# Mutating a minibinder against D,D-heptose 1,7-bisphosphate phosphatase

The target was D,D-heptose 1,7-bisphosphate phosphatase.

Target sequence: MKQKAIFLDRDGTLNIDHGYVHQIDDFEFIEGVIPTLRKLKQMGYLLVLVTNQSGIARGYFTEDQFLQLTEWFDWSLAEQGIDFDGLYYCPHHPDGIGEYKEDCDCRKPKAGMFIQAINDLNIDPTKSIMVGDKLEDLLAAENAGVKTKILVKTGKPVTDEGIKKADFVLDSLVDLPKML

Starting binder: MLTFKEKARLFEEEHPEEFEKAMEELRATGPKDGSPLPQEIRRLQGELFLEFLKMLNAFEEARR

This is the structural model for those sequences.
Amino acid sequence: MKQKAIFLDRDGTLNIDHGYVHQIDDFEFIEGVIPTLRKLKQMGYLLVLVTNQSGIARGYFTEDQFLQLTEWFDWSLAEQGIDFDGLYYCPHHPDGIGEYKEDCDCRKPKAGMFIQAINDLNIDPTKSIMVGDKLEDLLAAENAGVKTKILVKTGKPVTDEGIKKADFVLDSLVDLPKML
Amino acid sequence: MLTFKEKARLFEEEHPEEFEKAMEELRATGPKDGSPLPQEIRRLQGELFLEFLKMLNAFEEARR
Repeated sequence: MKQKAIFLDRDGTLNIDHGYVHQIDDFEFIEGVIPTLRKLKQMGYLLVLVTNQSGIARGYFTEDQFLQLTEWFDWSLAEQGIDFDGLYYCPHHPDGIGEYKEDCDCRKPKAGMFIQAINDLNIDPTKSIMVGDKLEDLLAAENAGVKTKILVKTGKPVTDEGIKKADFVLDSLVDLPKML
Repeated sequence: MLTFKEKARLFEEEHPEEFEKAMEELRATGPKDGSPLPQEIRRLQGELFLEFLKMLNAFEEARR
């Protein structure tokens, strides 16, 4: 049986976007997000992280630093009763350095991370939702066939183009469960 | 390669008292019900987590 999922951006959706967040002490969950994630799991949604991490490609932090933060992220939520179902990231950028200089298929607005998660977790994108703070989040979801695209105001300033692409605009992820 | 959770479980089997002490410190410095914590507490937990992760990695390497 195919699963329904909430695809989630990280920076500006789950945590405060301080810019190139790669340290545990710089990672701040947005107020109300943790109980919201718990509620979404209780409603039968898989939780799937899909995040561009171009700071790796630009050399601002290492992939190991990102992975250590992500281990902490996964553990920290599990201690709050929330098991994430998938964690996907793109470390590439066309203007990156070394092995990370790549015009890949995984970097949003391309759909590669979504397609991988759909296949790995047996997700029905027509019953699924993407929540992000940028136009590229919504475009990536659309390119993957994800039914519902939601823009939140907790990250980058929303743009007219982002608002036009979104099915709904919410002040925060915290507002999502009440419309489901 | 083993995840943090898998390494922690193996470490707990061999060193239950050390594991319990580390987990008590991590939980004492962690968020409760998503409530924000002062940055100094978050920094302390970050240091504790990375130290524990380093110790788990060394334990896993020694077992091989």

All structures and binding outcomes here came from computational prediction, and none was measured.

## Step 1: Arg43 to Lys

Arg43, in the binder's third helix, lay against the target's Asp25. With Lys there, predicted affinity held steady. Lys only grazed Asp25, so the closer contact seemed dispensable, but the starting design remained the running best.

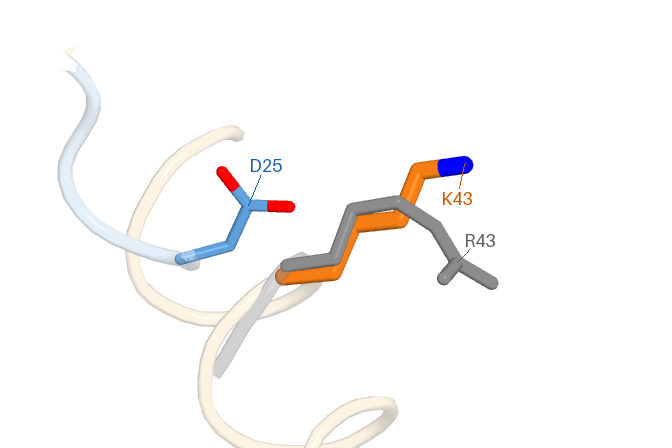
Arg43 to Lys beside Asp25, with the old side chain gray, the new one orange and target residues blue. The close-ups each come from a single predicted structure, whose polar contacts are dashed; some don't hold up in repeat predictions, and the text doesn't count them.

## Step 2: Arg42 to Tyr

The binder's neighboring Arg42 nestled against target Asp25 and Glu28, hydrogen-bonding to the backbone of the former and forming a salt bridge with the latter. Predicted affinity fell sharply. Tyr leaned on target Trp72 instead, and a new bond from binder Gln39 to the Asp25 backbone apparently could not compensate for the lost charged anchor.

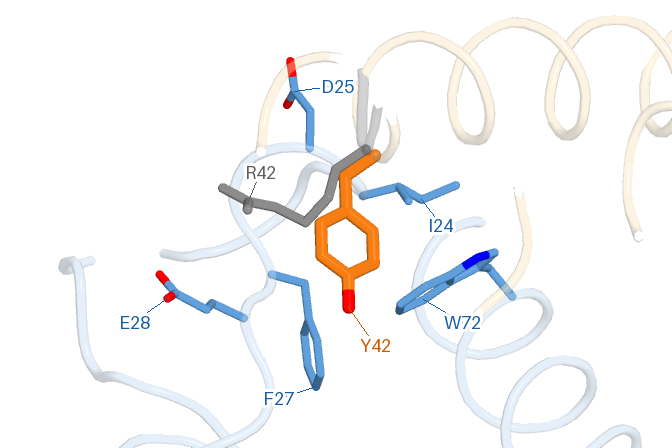
Arg42 to Tyr, with target Asp25, Glu28 and Trp72.

## Step 3: Thr3 to Pro

Thr3, just ahead of the binder's first helix, only brushed target Glu71. The mutation left the score essentially level and was not kept. Pro made no lasting contact, suggesting that this position contributed little.

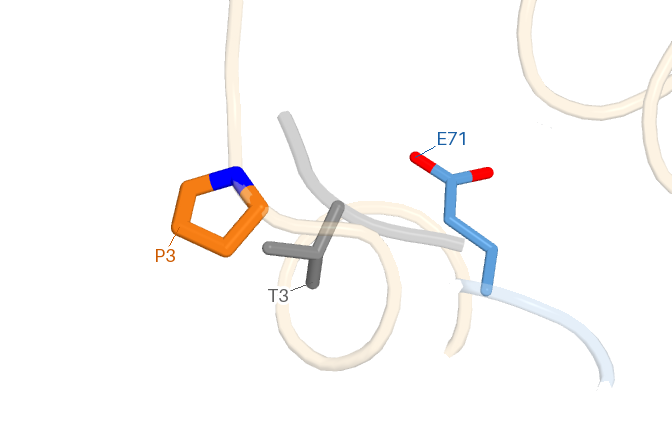
Thr3 to Pro near target Glu71.

## Step 4: Arg42 to Ile

This mutation again replaced the binder arginine that gripped target Asp25 and Glu28. The variant was far inferior by the score. Ile touched target Ile24 and Asp25 but, like Tyr, offered no positive charge, which this acidic patch probably needed.

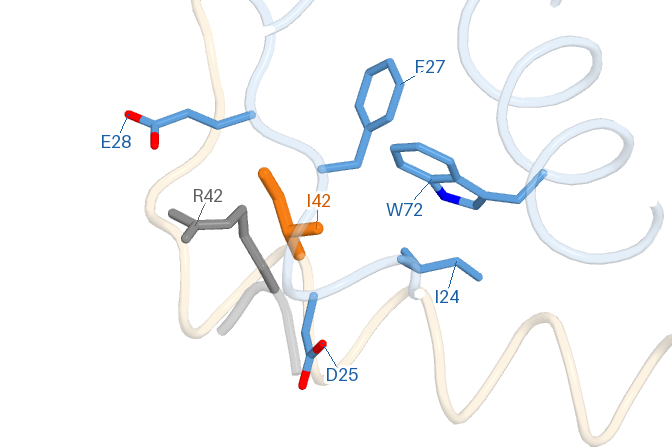
Arg42 to Ile, with target Ile24, Asp25 and Glu28.

## Step 5: Phe4 to Ser

Phe4, in the binder's first helix, rested on target Glu71 and Trp75. Predicted affinity hardly moved, and Phe stayed. Ser hydrogen-bonded to Glu71 while contacts shifted elsewhere, which may have offset the missing ring.

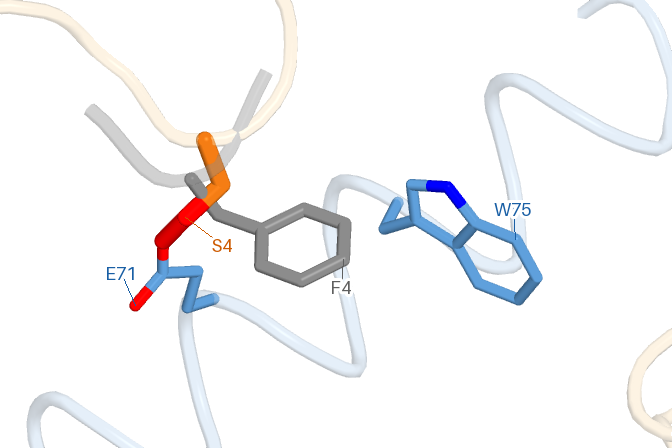
Phe4 to Ser, with target Glu71 and Trp75.

## Step 6: Glu51 to Ala

Glu51, in the binder's third helix, had no persistent contact with the target. The score was about the same with Ala, which did not engage the target either. The mutation was dropped.

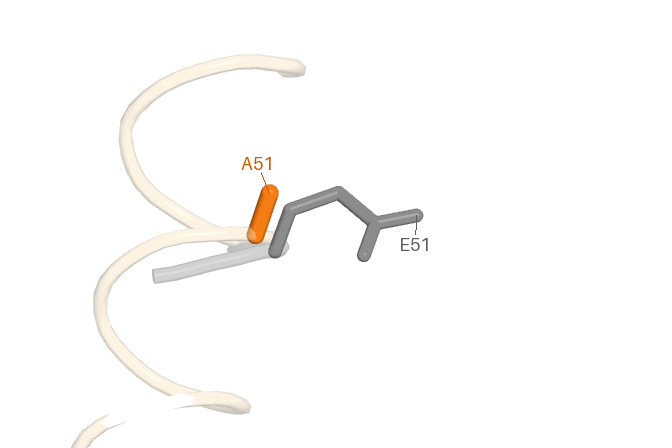
Glu51 to Ala, with no target residue close enough to draw.

## Step 7: Pro31 to Lys

Pro31, in the loop between the binder's second and third helices, made a backbone hydrogen bond to target Gln80. Predicted affinity was little changed, so Pro remained. Lys preserved that bond, plausibly because it did not depend on the side chain.

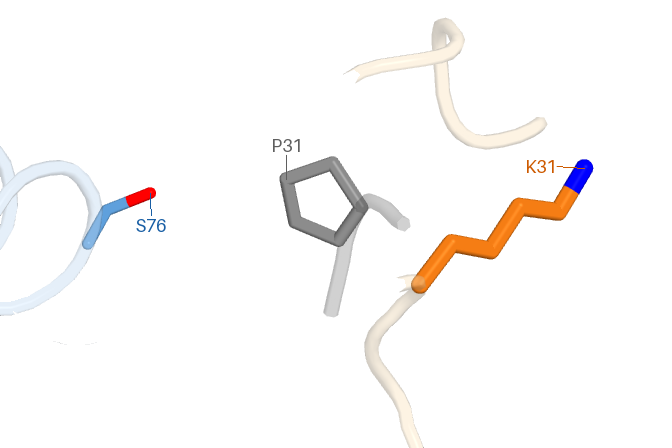
Pro31 to Lys near target Ser76.

## Step 8: Phe49 to Lys

From the binder's third helix, Phe49 pressed against target Ile24, Glu71, Trp72 and Trp75. Predicted affinity dropped steeply. The variant could not be placed reliably on the target, so its contacts were unknown. A charged, flexible chain was presumably a poor substitute for a ring on this largely hydrophobic surface.

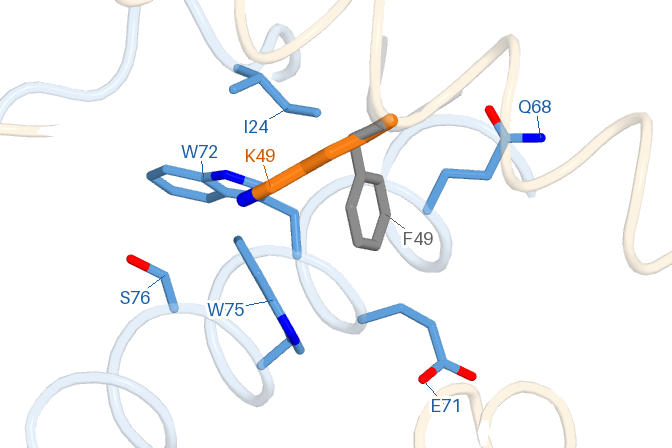
Phe49 to Lys, overlaid on the earlier pose, with target Ile24, Trp72 and Trp75.

## Step 9: Ser35 to Asp

Ser35, in the binder's loop, made no regular contact with the target. Predicted affinity rose, and this variant became the running best.

Asp made no steady contact either, but binder Pro31 now settled against target Phe29, Trp72 and Ser76, while binder Gln45 lost its hydrogen bond to Trp72. The benefit may have been indirect, through the way the loop sat.

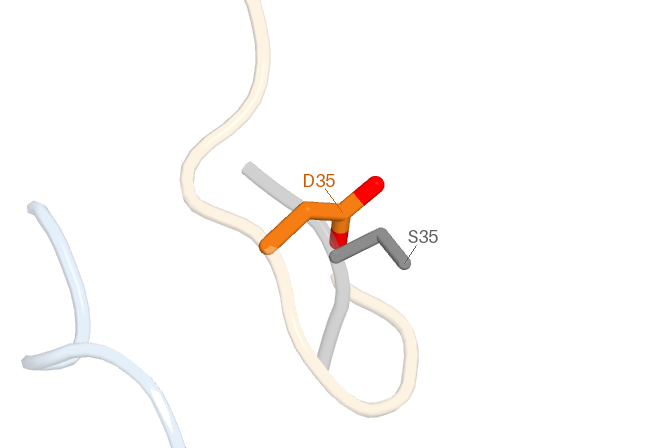
Ser35 to Asp, with no target residue within drawing range.

## Step 10: Gln45 to Ile

In the new running best, Gln45 of the third helix only skimmed target Ile24, Trp72 and Trp75. Ile proved much inferior by the score. It scarcely reached Trp72, and binder Asp33 slipped off target Pro35. These small changes did not fully explain the drop, though a branched, nonpolar side chain may have fitted poorly.

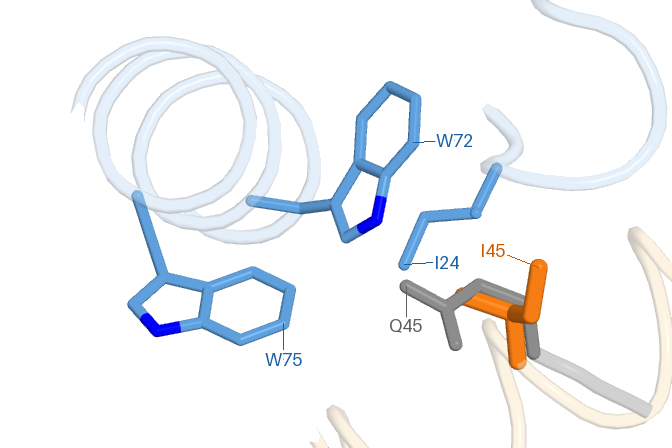
Gln45 to Ile, with target Ile24, Trp72 and Trp75.

## Step 11: Asp33 to Val

The binder's loop residue Asp33 sat against target Pro35 and formed a salt bridge with Arg38. A large fall in predicted affinity followed the mutation. Val made only glancing contact with target Ile34, Arg38 and Gln80, and losing the charge pair was the likely cost.

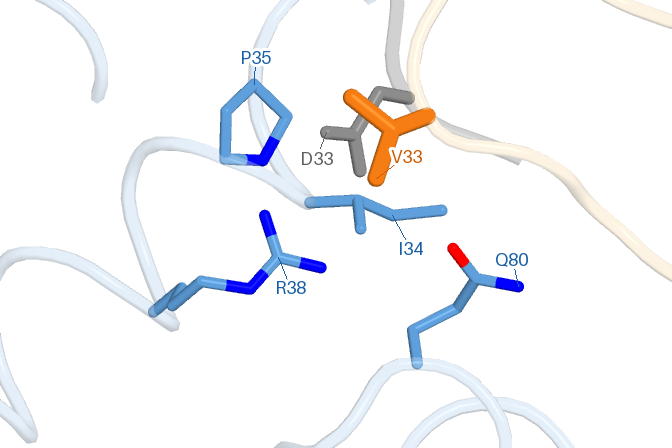
Asp33 to Val, with target Ile34, Pro35, Arg38 and Gln80.

## Step 12: Phe49 to Met

This step replaced the binder ring that lay across target Ile24, Glu71, Trp72 and Trp75. Predicted affinity fell heavily. Met still reached Ile24 and both tryptophans, losing only Glu71. Hydrophobicity alone therefore seemed insufficient, and the broad, rigid aromatic face probably mattered.

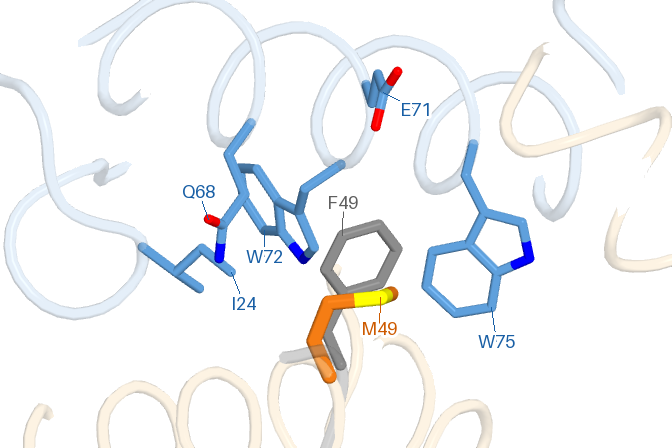
Phe49 to Met, with target Ile24, Glu71, Trp72 and Trp75.

## Step 13: Pro31 to Arg

Binder Pro31 now touched target Phe29, Trp72 and Ser76 as well as bonding to Gln80 through its backbone. Arg was inferior by the score. Of those contacts it retained only Phe29. Lys had been tolerated before this packing appeared, so the compact proline may have mattered more once Asp35 was present.

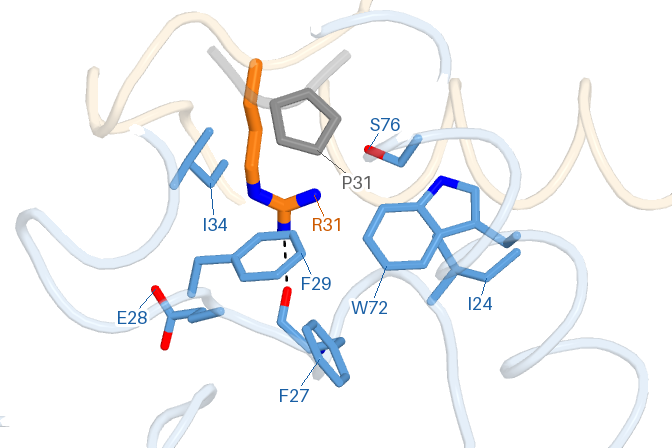
Pro31 to Arg, with target Phe29, Trp72 and Ser76.

## Step 14: Leu53 to Arg

Leu53, farther along the binder's third helix, leaned on target Gln68. With Arg, predicted affinity climbed, and the mutation joined Asp35 in the running best.

Arg maintained the Gln68 contact and added a salt bridge to target Glu71. Its long stem could stand in for leucine while its charged tip reached the acid, which likely explained the gain.

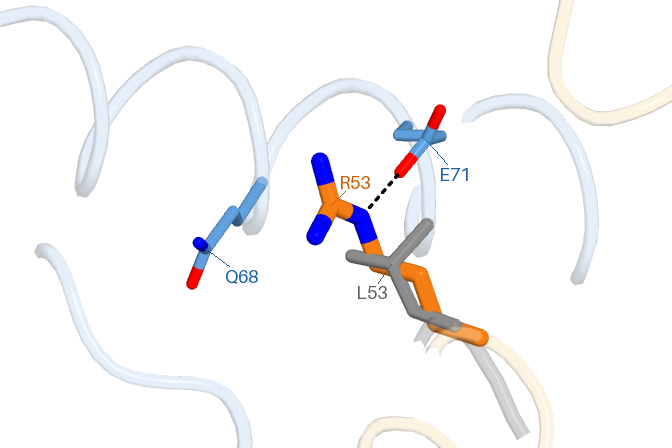
Leu53 to Arg, with target Gln68 and Glu71.

## Step 15: Asp33 to Leu

Binder Asp33 still contacted target Pro35 and paired with Arg38. Replacing it lowered predicted affinity. Leu hardly met Arg38 or Gln80, and binder Pro31 came away from target Phe29, Trp72 and Ser76. The salt bridge may have helped to hold the whole loop in place.

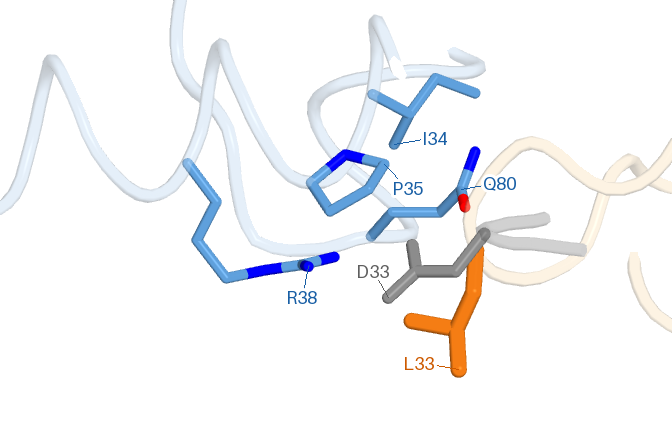
Asp33 to Leu, with target Pro35, Arg38 and Gln80.

## Step 16: Arg43 to Lys

By this point, binder Arg43 formed a salt bridge with target Asp25. The score again showed no real difference, and Arg was retained. Lys made only faint contact with Asp25, suggesting that this bridge was worth little.

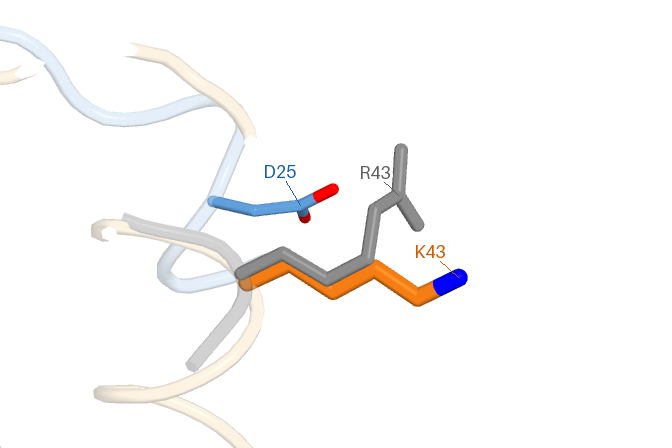
Arg43 to Lys next to target Asp25.

## Step 17: Gln45 to Asn

Binder Gln45 lightly touched target Ile24, Trp72, Trp75 and Ser76. The Asn variant was superior by the score and became the running best.

Asn hydrogen-bonded to Trp72. Binder Lys5, Ala8 and Phe52 also closed in on target Trp75, while binder Leu26 left it. The shorter amide may have made its bond while letting the helices sit more snugly, something nonpolar Ile could not have done.

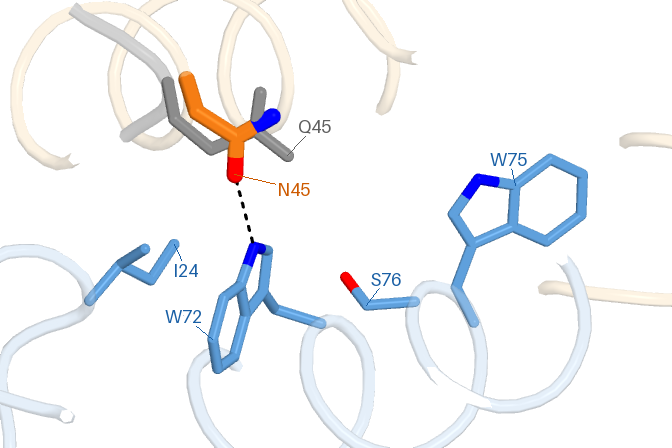
Gln45 to Asn, with target Ile24, Trp72, Trp75 and Ser76.

## Step 18: Asp33 to Thr

Binder Asp33 continued to rest on target Pro35 and bridge to Arg38. Predicted affinity fell with Thr, so Asp stayed. Thr preserved the Pro35 contact and hydrogen-bonded to Arg38 and, through its backbone, to Gln80, while binder Lys5 gained a salt bridge to target Asp83. Even so, neutral bonds apparently could not replace the negative charge.

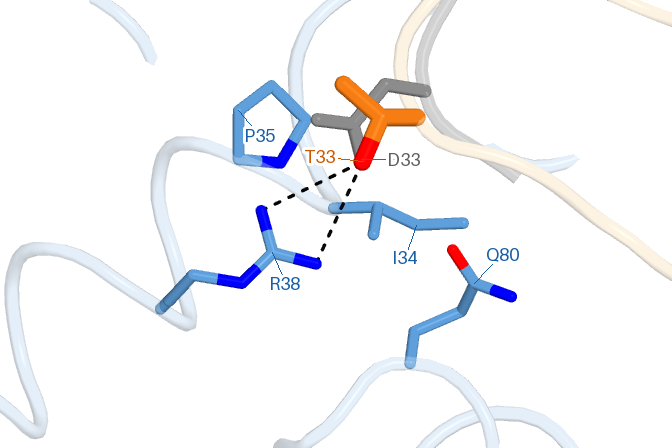
Asp33 to Thr, with target Pro35, Arg38 and Gln80.

## The final design

The best design overall carried Ser35 to Asp, Leu53 to Arg and Gln45 to Asn. It was far superior to the start by the score, and its interface was predicted with confidence.

Final binder: MLTFKEKARLFEEEHPEEFEKAMEELRATGPKDGDPLPQEIRRLNGELFLEFRKMLNAFEEARR

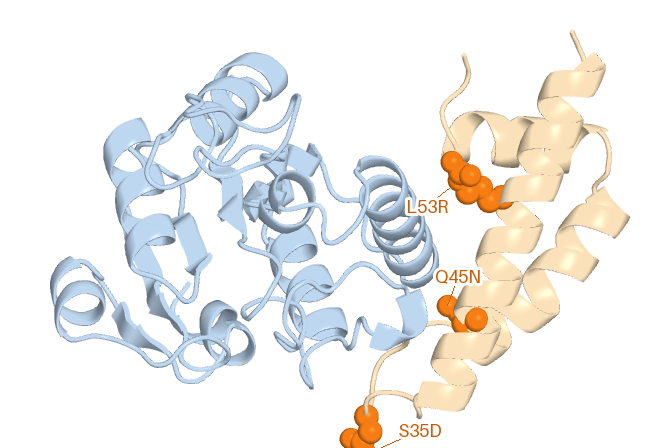
The final complex, with the target pale blue, the binder pale orange and the mutated side chains as orange spheres.

## What this target wants from a binder

The predictions favored an aromatic core contact, with binder Phe49 against target Ile24, Trp72 and Trp75, and a short amide at binder position 45 bonding to Trp72. Around that core they favored complementary charges: binder Arg42 at target Glu28 and the Asp25 backbone, binder Arg53 at target Glu71, and binder Asp33 at target Arg38.

In the binder's loop, they favored Pro31 together with Asp35, even though Asp35 ended up near the like-charged target Glu31. Binder positions 3, 4, 43 and 51 tolerated the substitutions tried.

By these predictions, the binder changes to avoid were neutral residues at 33 or 42, Lys or even Met at 49, Ile at 45, and Arg at 31 once the proline had packed against the target.